Mutating a nanobody against a phage tail assembly protein

An asparagine on a helix of the target was the landmark of this site: in the starting model, all three CDR loops of the nanobody converged on it. The target was a phage tail assembly protein from Hyphomicrobiales, and the sequence used may be one domain of it.

Target sequence: MSEPVKVKLSTTYKLAGVETDEITIREPKVADLITVESVSNGGGNNAVLTLMIAQLSGATQPEIAQFSISDYKRCSKIVTPFLIEASADGDA

Starting nanobody (VHH): QVQLVESGGGLVQAGGSLRLSCAASGYTDSIFFTGWYRQAPGKERELVAGIQNLFDKEYYADSVKGRFTISRDNAKNTVYLQMNSLKPEDTAVYYCAAVTLSGGRYKYWGQGTQVTVSS

Modelled complex:
Amino acid sequence: MSEPVKVKLSTTYKLAGVETDEITIREPKVADLITVESVSNGGGNNAVLTLMIAQLSGATQPEIAQFSISDYKRCSKIVTPFLIEASADGDA
Amino acid sequence: QVQLVESGGGLVQAGGSLRLSCAASGYTDSIFFTGWYRQAPGKERELVAGIQNLFDKEYYADSVKGRFTISRDNAKNTVYLQMNSLKPEDTAVYYCAAVTLSGGRYKYWGQGTQVTVSS
């Protein structure tokens, strides 16, 4: 059973209606990947990554988009292994 | 769509070095992560080393830490794997993979290049 990862942020943000300096990122399911791919509508890597962080934390994408670059990197470090492992073989 | 061409494989004696190259073409700006995987006969394909494009974060399997170094030349859209202190257990087909987050595709593979380390 995979436990969600708590990430300490550099400052307080309002996430999902709560003032916090911590975000909790759970392991993705296939449905999360499908949802993010559908919503991104051809957006670049940053758009997809912020959407995935939002999907896995319960925050909104606009809320994640307000993160400092350093806080974004902290979250991306947690999410990147999931995205690499969950990637299906490419089919043109 | 991303196309990948590996080169640099071959036969080398234990303790020797090889440098693998992975040249990318197509929608290369979409690449989020480039990695080297290897597969020995009867074993599953495993990630050996990789680099995340947005932040240049490098990833290494424990079995190659300190011996292998990944690097990226953005001007040439090429990722390199410098393999030093090679051991017979490093013998495998090495595959380059590019992971994208947009466009409905997550991972594209090259054709593979054989690395054989003789004792």

Every structure and every effect on binding described here was a computed prediction, not a measurement. Numbering runs sequentially along each chain rather than by an antibody scheme.

That asparagine, target N45, hydrogen-bonded to the backbone at binder S30 and I31 and lay against binder F32, L54 and L101. The nanobody also covered a helical face of the target from Y72 to I84, while CDR3 met the target's C-terminal tail. Each step mutated the reference, meaning the best design up to that point, and mutations were carried forward only when the variant replaced it.

1. With Q52S and L54I in CDR2, the nanobody was predicted to bind far more weakly. Binder Q52 had only grazed target S76 and T80, whereas L54 had rested on target N45 and N46. The variant could not be placed reliably. Branching closer to the backbone at position 54 may have spoiled the fit against the asparagines, but shortening residue 52 could also have mattered.

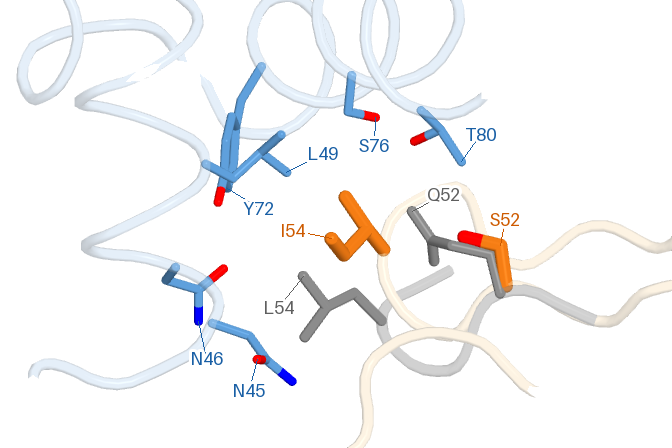
Q52S and L54I near target N45, N46, S76 and T80, with old side chains gray, new ones orange and target residues blue. Throughout, dashed lines are the polar contacts of just the one model drawn; the text follows the consensus of the predictions, so the two can differ.

2. R105I, in CDR3, was expected to help greatly, and the variant became the reference. The arginine had made only glancing contact with target E37. The isoleucine lay against target S87 and formed a main-chain hydrogen bond with A88, on which binder Y106 now also rested. A compact, β-branched residue favors an extended backbone, which plausibly helped CDR3 pair with the target's tail.

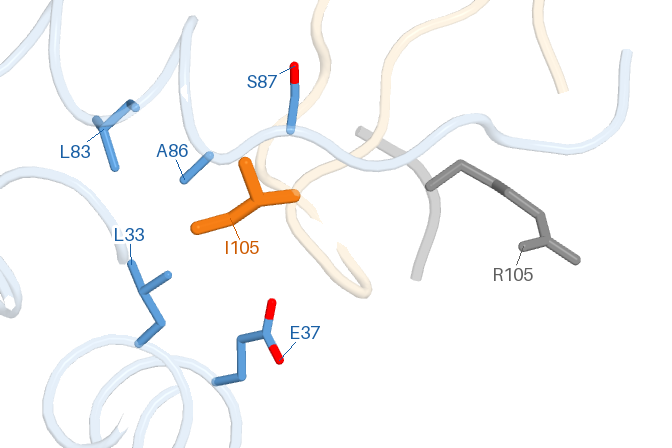
R105I among target L33, E37, L83, A86 and S87.

3. Combining F33I in CDR1 with F55V in CDR2 gave far weaker predicted binding. Binder F33 had covered target I84, and F55 had lain against target Y72 and K73. No dependable pose emerged for the variant. Both replacements were still hydrophobic, so the reach or flat surface of at least one ring was probably needed.

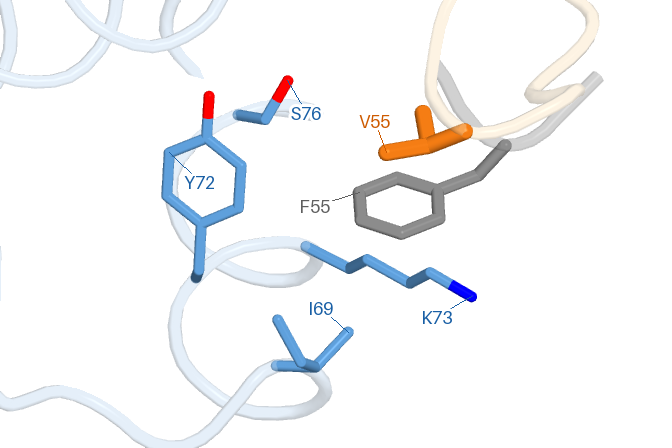
F55V beside target I69, Y72, K73 and S76.

4. S30L in CDR1 left predicted binding about the same and was not kept. The serine's backbone hydrogen bond to target N45 gave way to a marginal contact. Elsewhere, binder S102 gained a hydrogen bond to the backbone of target G42, and binder I105 reached target L83. These gains may have offset the loss.

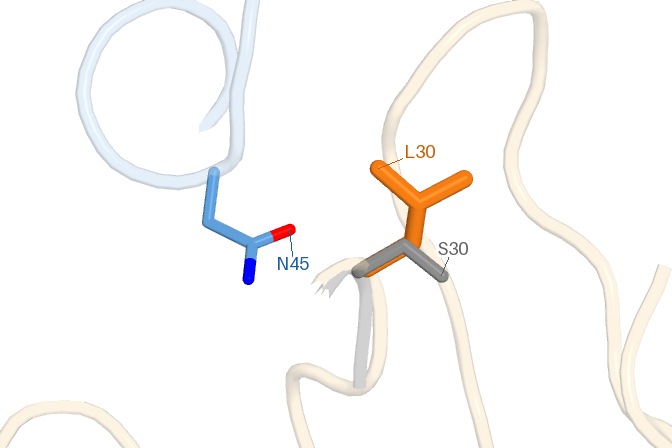
S30L next to target N45.

5. The CDR3 pair G103L and I105R was expected to hurt badly. Binder G103 had skimmed target G42 and G43, while I105 had held the target's tail at S87 and A88. The variant had no trustworthy placement. Undoing the mutation from step 2 was a likely cause, although a leucine in place of the flexible glycine may also have strained the loop.

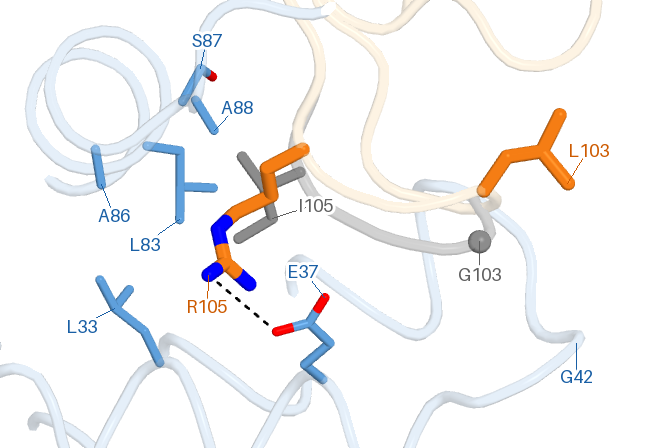
G103L and I105R with target E37, G42, L83, S87 and A88.

6. The variant carrying S30P in CDR1 and K107L in CDR3 was predicted to bind much more weakly. Binder residues 30 and 101 both lost backbone hydrogen bonds to target N45. Binder L107 kept the main-chain bonds to target A88 and G90 but lacked the lysine's packing against S87, while binder I105 gained contact with target L83. Proline, rigid and without an amide hydrogen, may have disturbed the loops around N45, though its effect could not be separated from the leucine's.

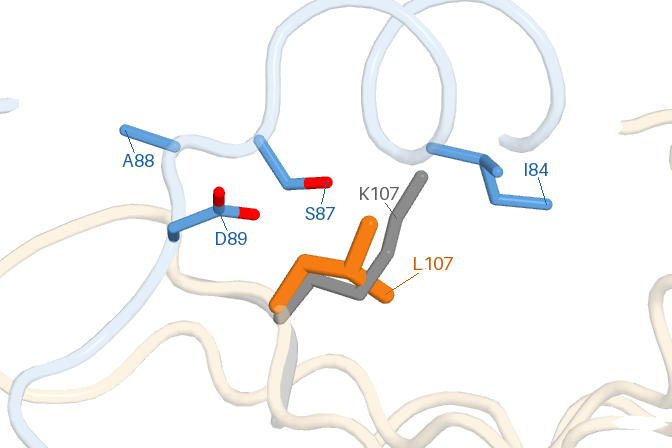
K107L alongside target I84, S87, A88 and D89.

7. Y59L in CDR2, together with L101F in CDR3, was expected to hurt severely. Binder Y59 had leaned on target T80. Binder L101 had sat among target N45, V48 and L83, its backbone hydrogen-bonded to N45. With no credible model of the new complex, lost aromatic surface at 59 and crowding at 101 both remained possible explanations.

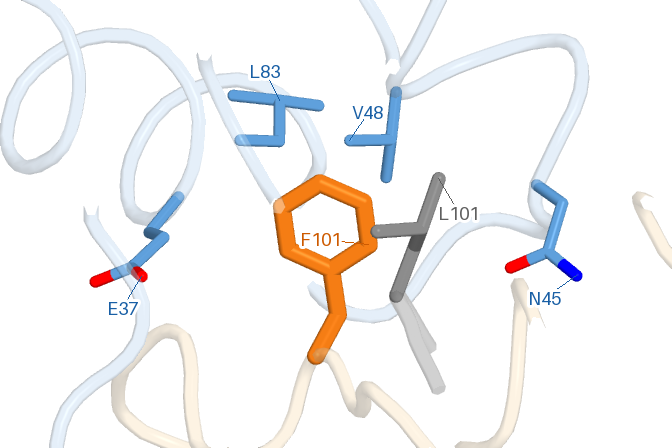
L101F among target E37, N45, V48 and L83.

8. On its own, F32S in CDR1 made predicted binding far weaker. The phenylalanine had bridged target N45, T80 and L83, tying together the two helical parts of the site, and without it the nanobody found no convincing position. A small hydroxyl side chain presumably could neither span that gap nor cover the target's leucine.

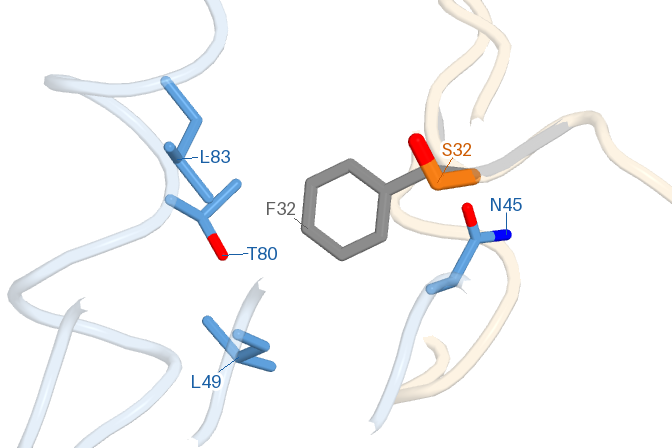
F32S facing target N45, L49, T80 and L83.

9. V99P and L101A, both in CDR3, were expected to hurt a great deal. Binder V99 had contacted target S87, and L101 had filled the space by target N45, V48 and L83. The variant's pose was too uncertain to interpret. Alanine may have left a hydrophobic cavity, proline may have bent the base of the loop, or both.

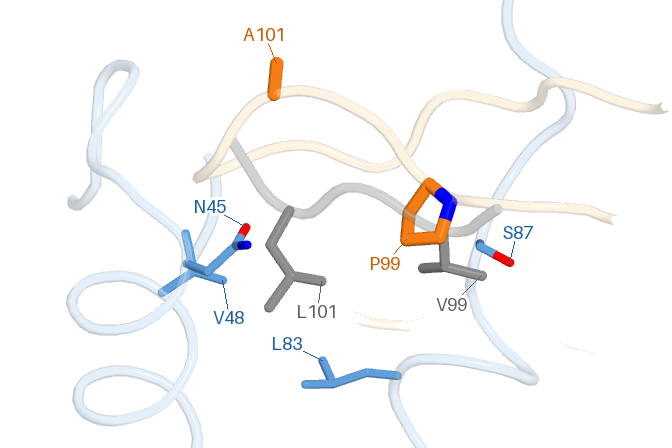
V99P and L101A near target N45, V48, L83 and S87.

10. When L101F was paired with G103K in CDR3, the nanobody was predicted to bind more weakly. Binder F101 kept the leucine's packing partners but lost the backbone hydrogen bond to target N45, and K103 brushed target N41 instead of G42 and G43. Binder S102 lost its bond to target G43, while a backbone bond to N45 shifted from binder S30 to I31. A ring could therefore be accommodated at 101, perhaps imperfectly, which suggested that Y59L had contributed to the larger loss in step 7.

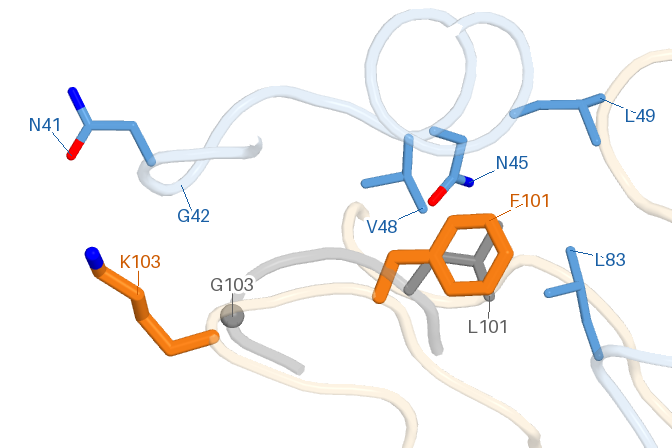
L101F and G103K with target N41, G42, N45, V48 and L83.

11. With V99I and Y106K in CDR3, the design was predicted to bind more tightly and became the reference. Binder I99 kept the valine's contact with target S87 and also reached I84. Binder K106 stayed on target G90 but gave up the tyrosine's contact with A88. Elsewhere, binder I31 gained a backbone hydrogen bond to target N45, S102 bonded to the backbone of target G42, and I105 met target L83, although F32 slipped off N45. The extra carbon against hydrophobic I84 offered a reasonable explanation, but neither mutation was tested alone.

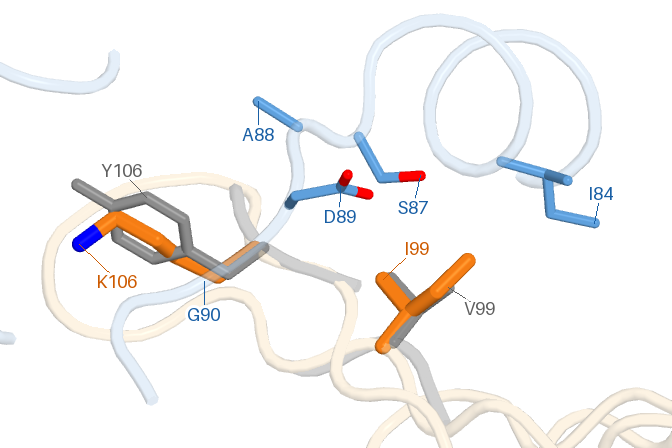
V99I and Y106K along target I84, S87, A88, D89 and G90.

12. S30L in CDR1 and K57L in CDR2 were together expected to help, and both passed into the reference. Binder K57 had pressed against target K77, bringing two positive charges close. Leucine removed that repulsion and lay against target K73 and K77, whose long aliphatic stems suit a nonpolar neighbor. Binder residue 30 again lost its bond to target N45, and L54 left target Y72, but F32 regained N45 and K107 hydrogen-bonded to target S87. Because S30L had been neutral in step 4, albeit in an earlier background, K57L was the likelier source of the gain.

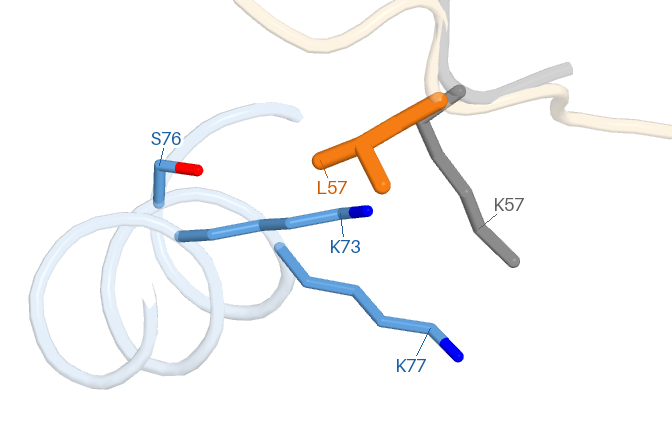
K57L beside target K73, S76 and K77.

13. F55W in CDR2 with G104Q in CDR3 produced a design predicted to bind far more weakly. The tryptophan retained target Y72 and K73 but lost S76, while residue 104 still only grazed target E37. Nearby contacts were reshuffled: target T80 exchanged packing with binder Q52 for F33, and target K77 lost binder L57 while gaining E58 and Y59. Binder I105 also came off target A86. The larger ring may have displaced CDR2, or CDR3 may have needed its glycine.

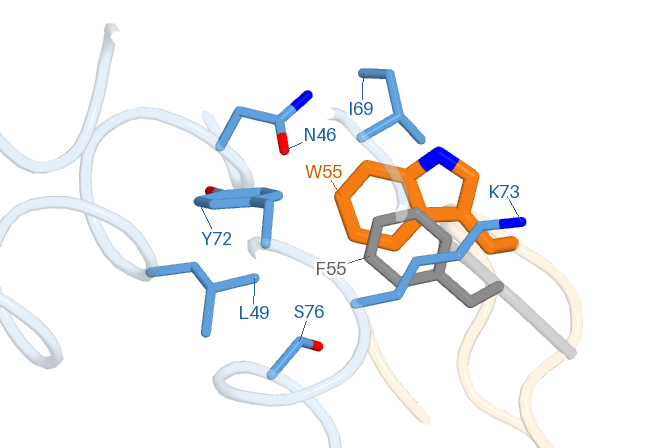
F55W among target N46, L49, I69, Y72, K73 and S76.

14. F32M in CDR1 and K106E in CDR3 were expected to hurt. Methionine preserved the contacts with target N45 and L83 but not T80, which also lost its hydrogen bond with binder Q52. Binder E106 lay on target G90 as the lysine had. A flexible chain may have been an incomplete substitute for the ring, and a negative charge near the target's acidic tail could have added to the cost.

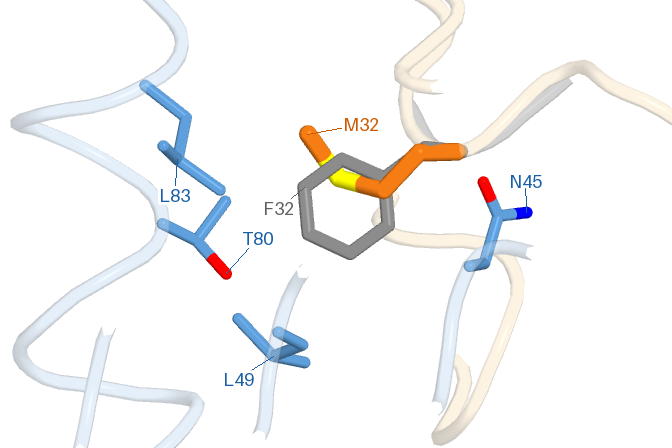
F32M near target N45, L49, T80 and L83.

15. Predicted binding was much weaker with F32D in CDR1 and S102N in CDR3. The aspartate gave up the ring's packing and scarcely reached target N45 and L49, and the bond from binder Q52 to target T80 disappeared again. Binder N102 bonded to the backbone of target G43 but no longer to G42. A carboxylate seemed ill suited to this partly hydrophobic patch, in keeping with step 8, though S102N may have shared the blame.

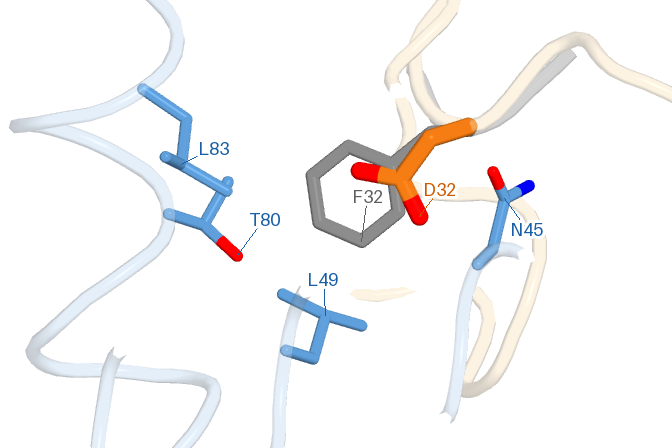
F32D with target N45, L49, T80 and L83.

16. K107R in CDR3 made no appreciable difference to predicted binding, so the lysine stayed. Arginine kept the hydrogen bond to target S87 and the main-chain bonds to A88 and G90. It added a salt bridge to target D89 but lost the packing against S87. An ion pair on a probably exposed tail may have been worth no more than the contact it replaced.

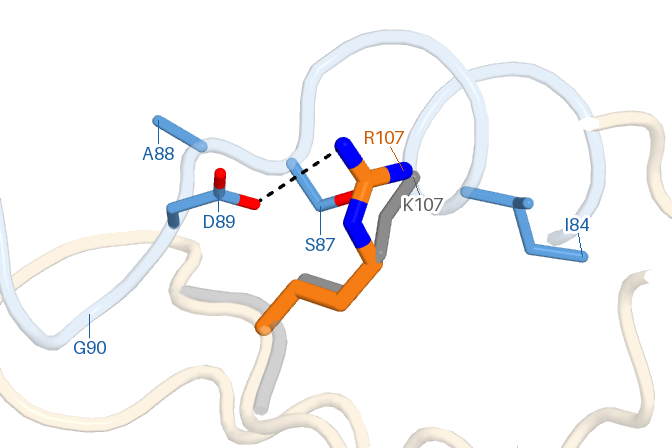
K107R alongside target I84, S87, A88, D89 and G90.

17. Y108S in CDR3 was expected neither to help nor to hurt, and the reference stood. The tyrosine had rested on target G90, whereas the serine merely brushed D91. That ring, near the end of the target chain, apparently contributed little.

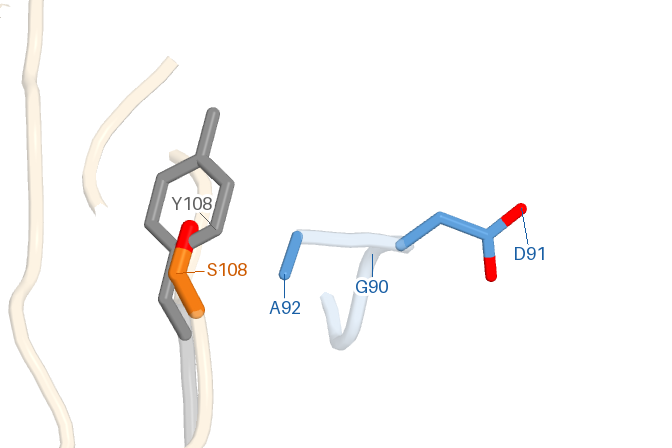
Y108S near target G90, D91 and A92.

The best design overall came from step 12 and carried S30L, K57L, V99I, R105I and Y106K. It was predicted to bind far more tightly than the starting nanobody, and its interface was modelled with confidence.

Final nanobody: QVQLVESGGGLVQAGGSLRLSCAASGYTDLIFFTGWYRQAPGKERELVAGIQNLFDLEYYADSVKGRFTISRDNAKNTVYLQMNSLKPEDTAVYYCAAITLSGGIKKYWGQGTQVTVSS

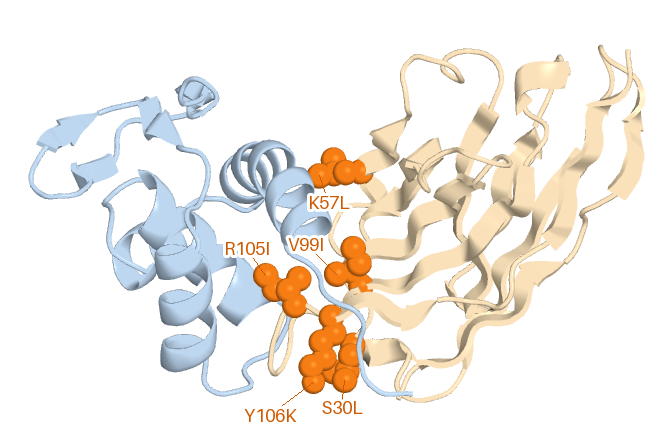
The whole final complex, with the target pale blue, the binder pale orange and the side chains that differ from the start as orange spheres.

Against this target, the predictions favored hydrophobic cover over the helices. The clearest case was binder F32, spanning target N45, T80 and L83. Around it, they favored keeping binder F33 on target I84, L54 on target N45 and N46, F55 on target Y72 and K73, Y59 on target T80, and L101 on target V48 and L83, although these were only ever mutated in pairs. Facing target K73 and K77, leucine appeared preferable to lysine at binder position 57. Polar anchors came from the binder's I31 backbone to target N45, from Q52 to target T80, and from S102 to the backbone of target G42 and G43.

Along the tail, the predictions favored isoleucine at binder position 105, and possibly at 99, with main-chain pairing from binder 105 and 107 to target A88 and G90. Lysine and arginine served about equally at 107, while position 30 tolerated leucine and 108 tolerated serine. The models argued against a small polar residue at 32 and arginine at 105. Less certainly, they also disfavored prolines at 30 or 99, resizing the side chains at 55 or 101, and replacing the glycines at 103 and 104.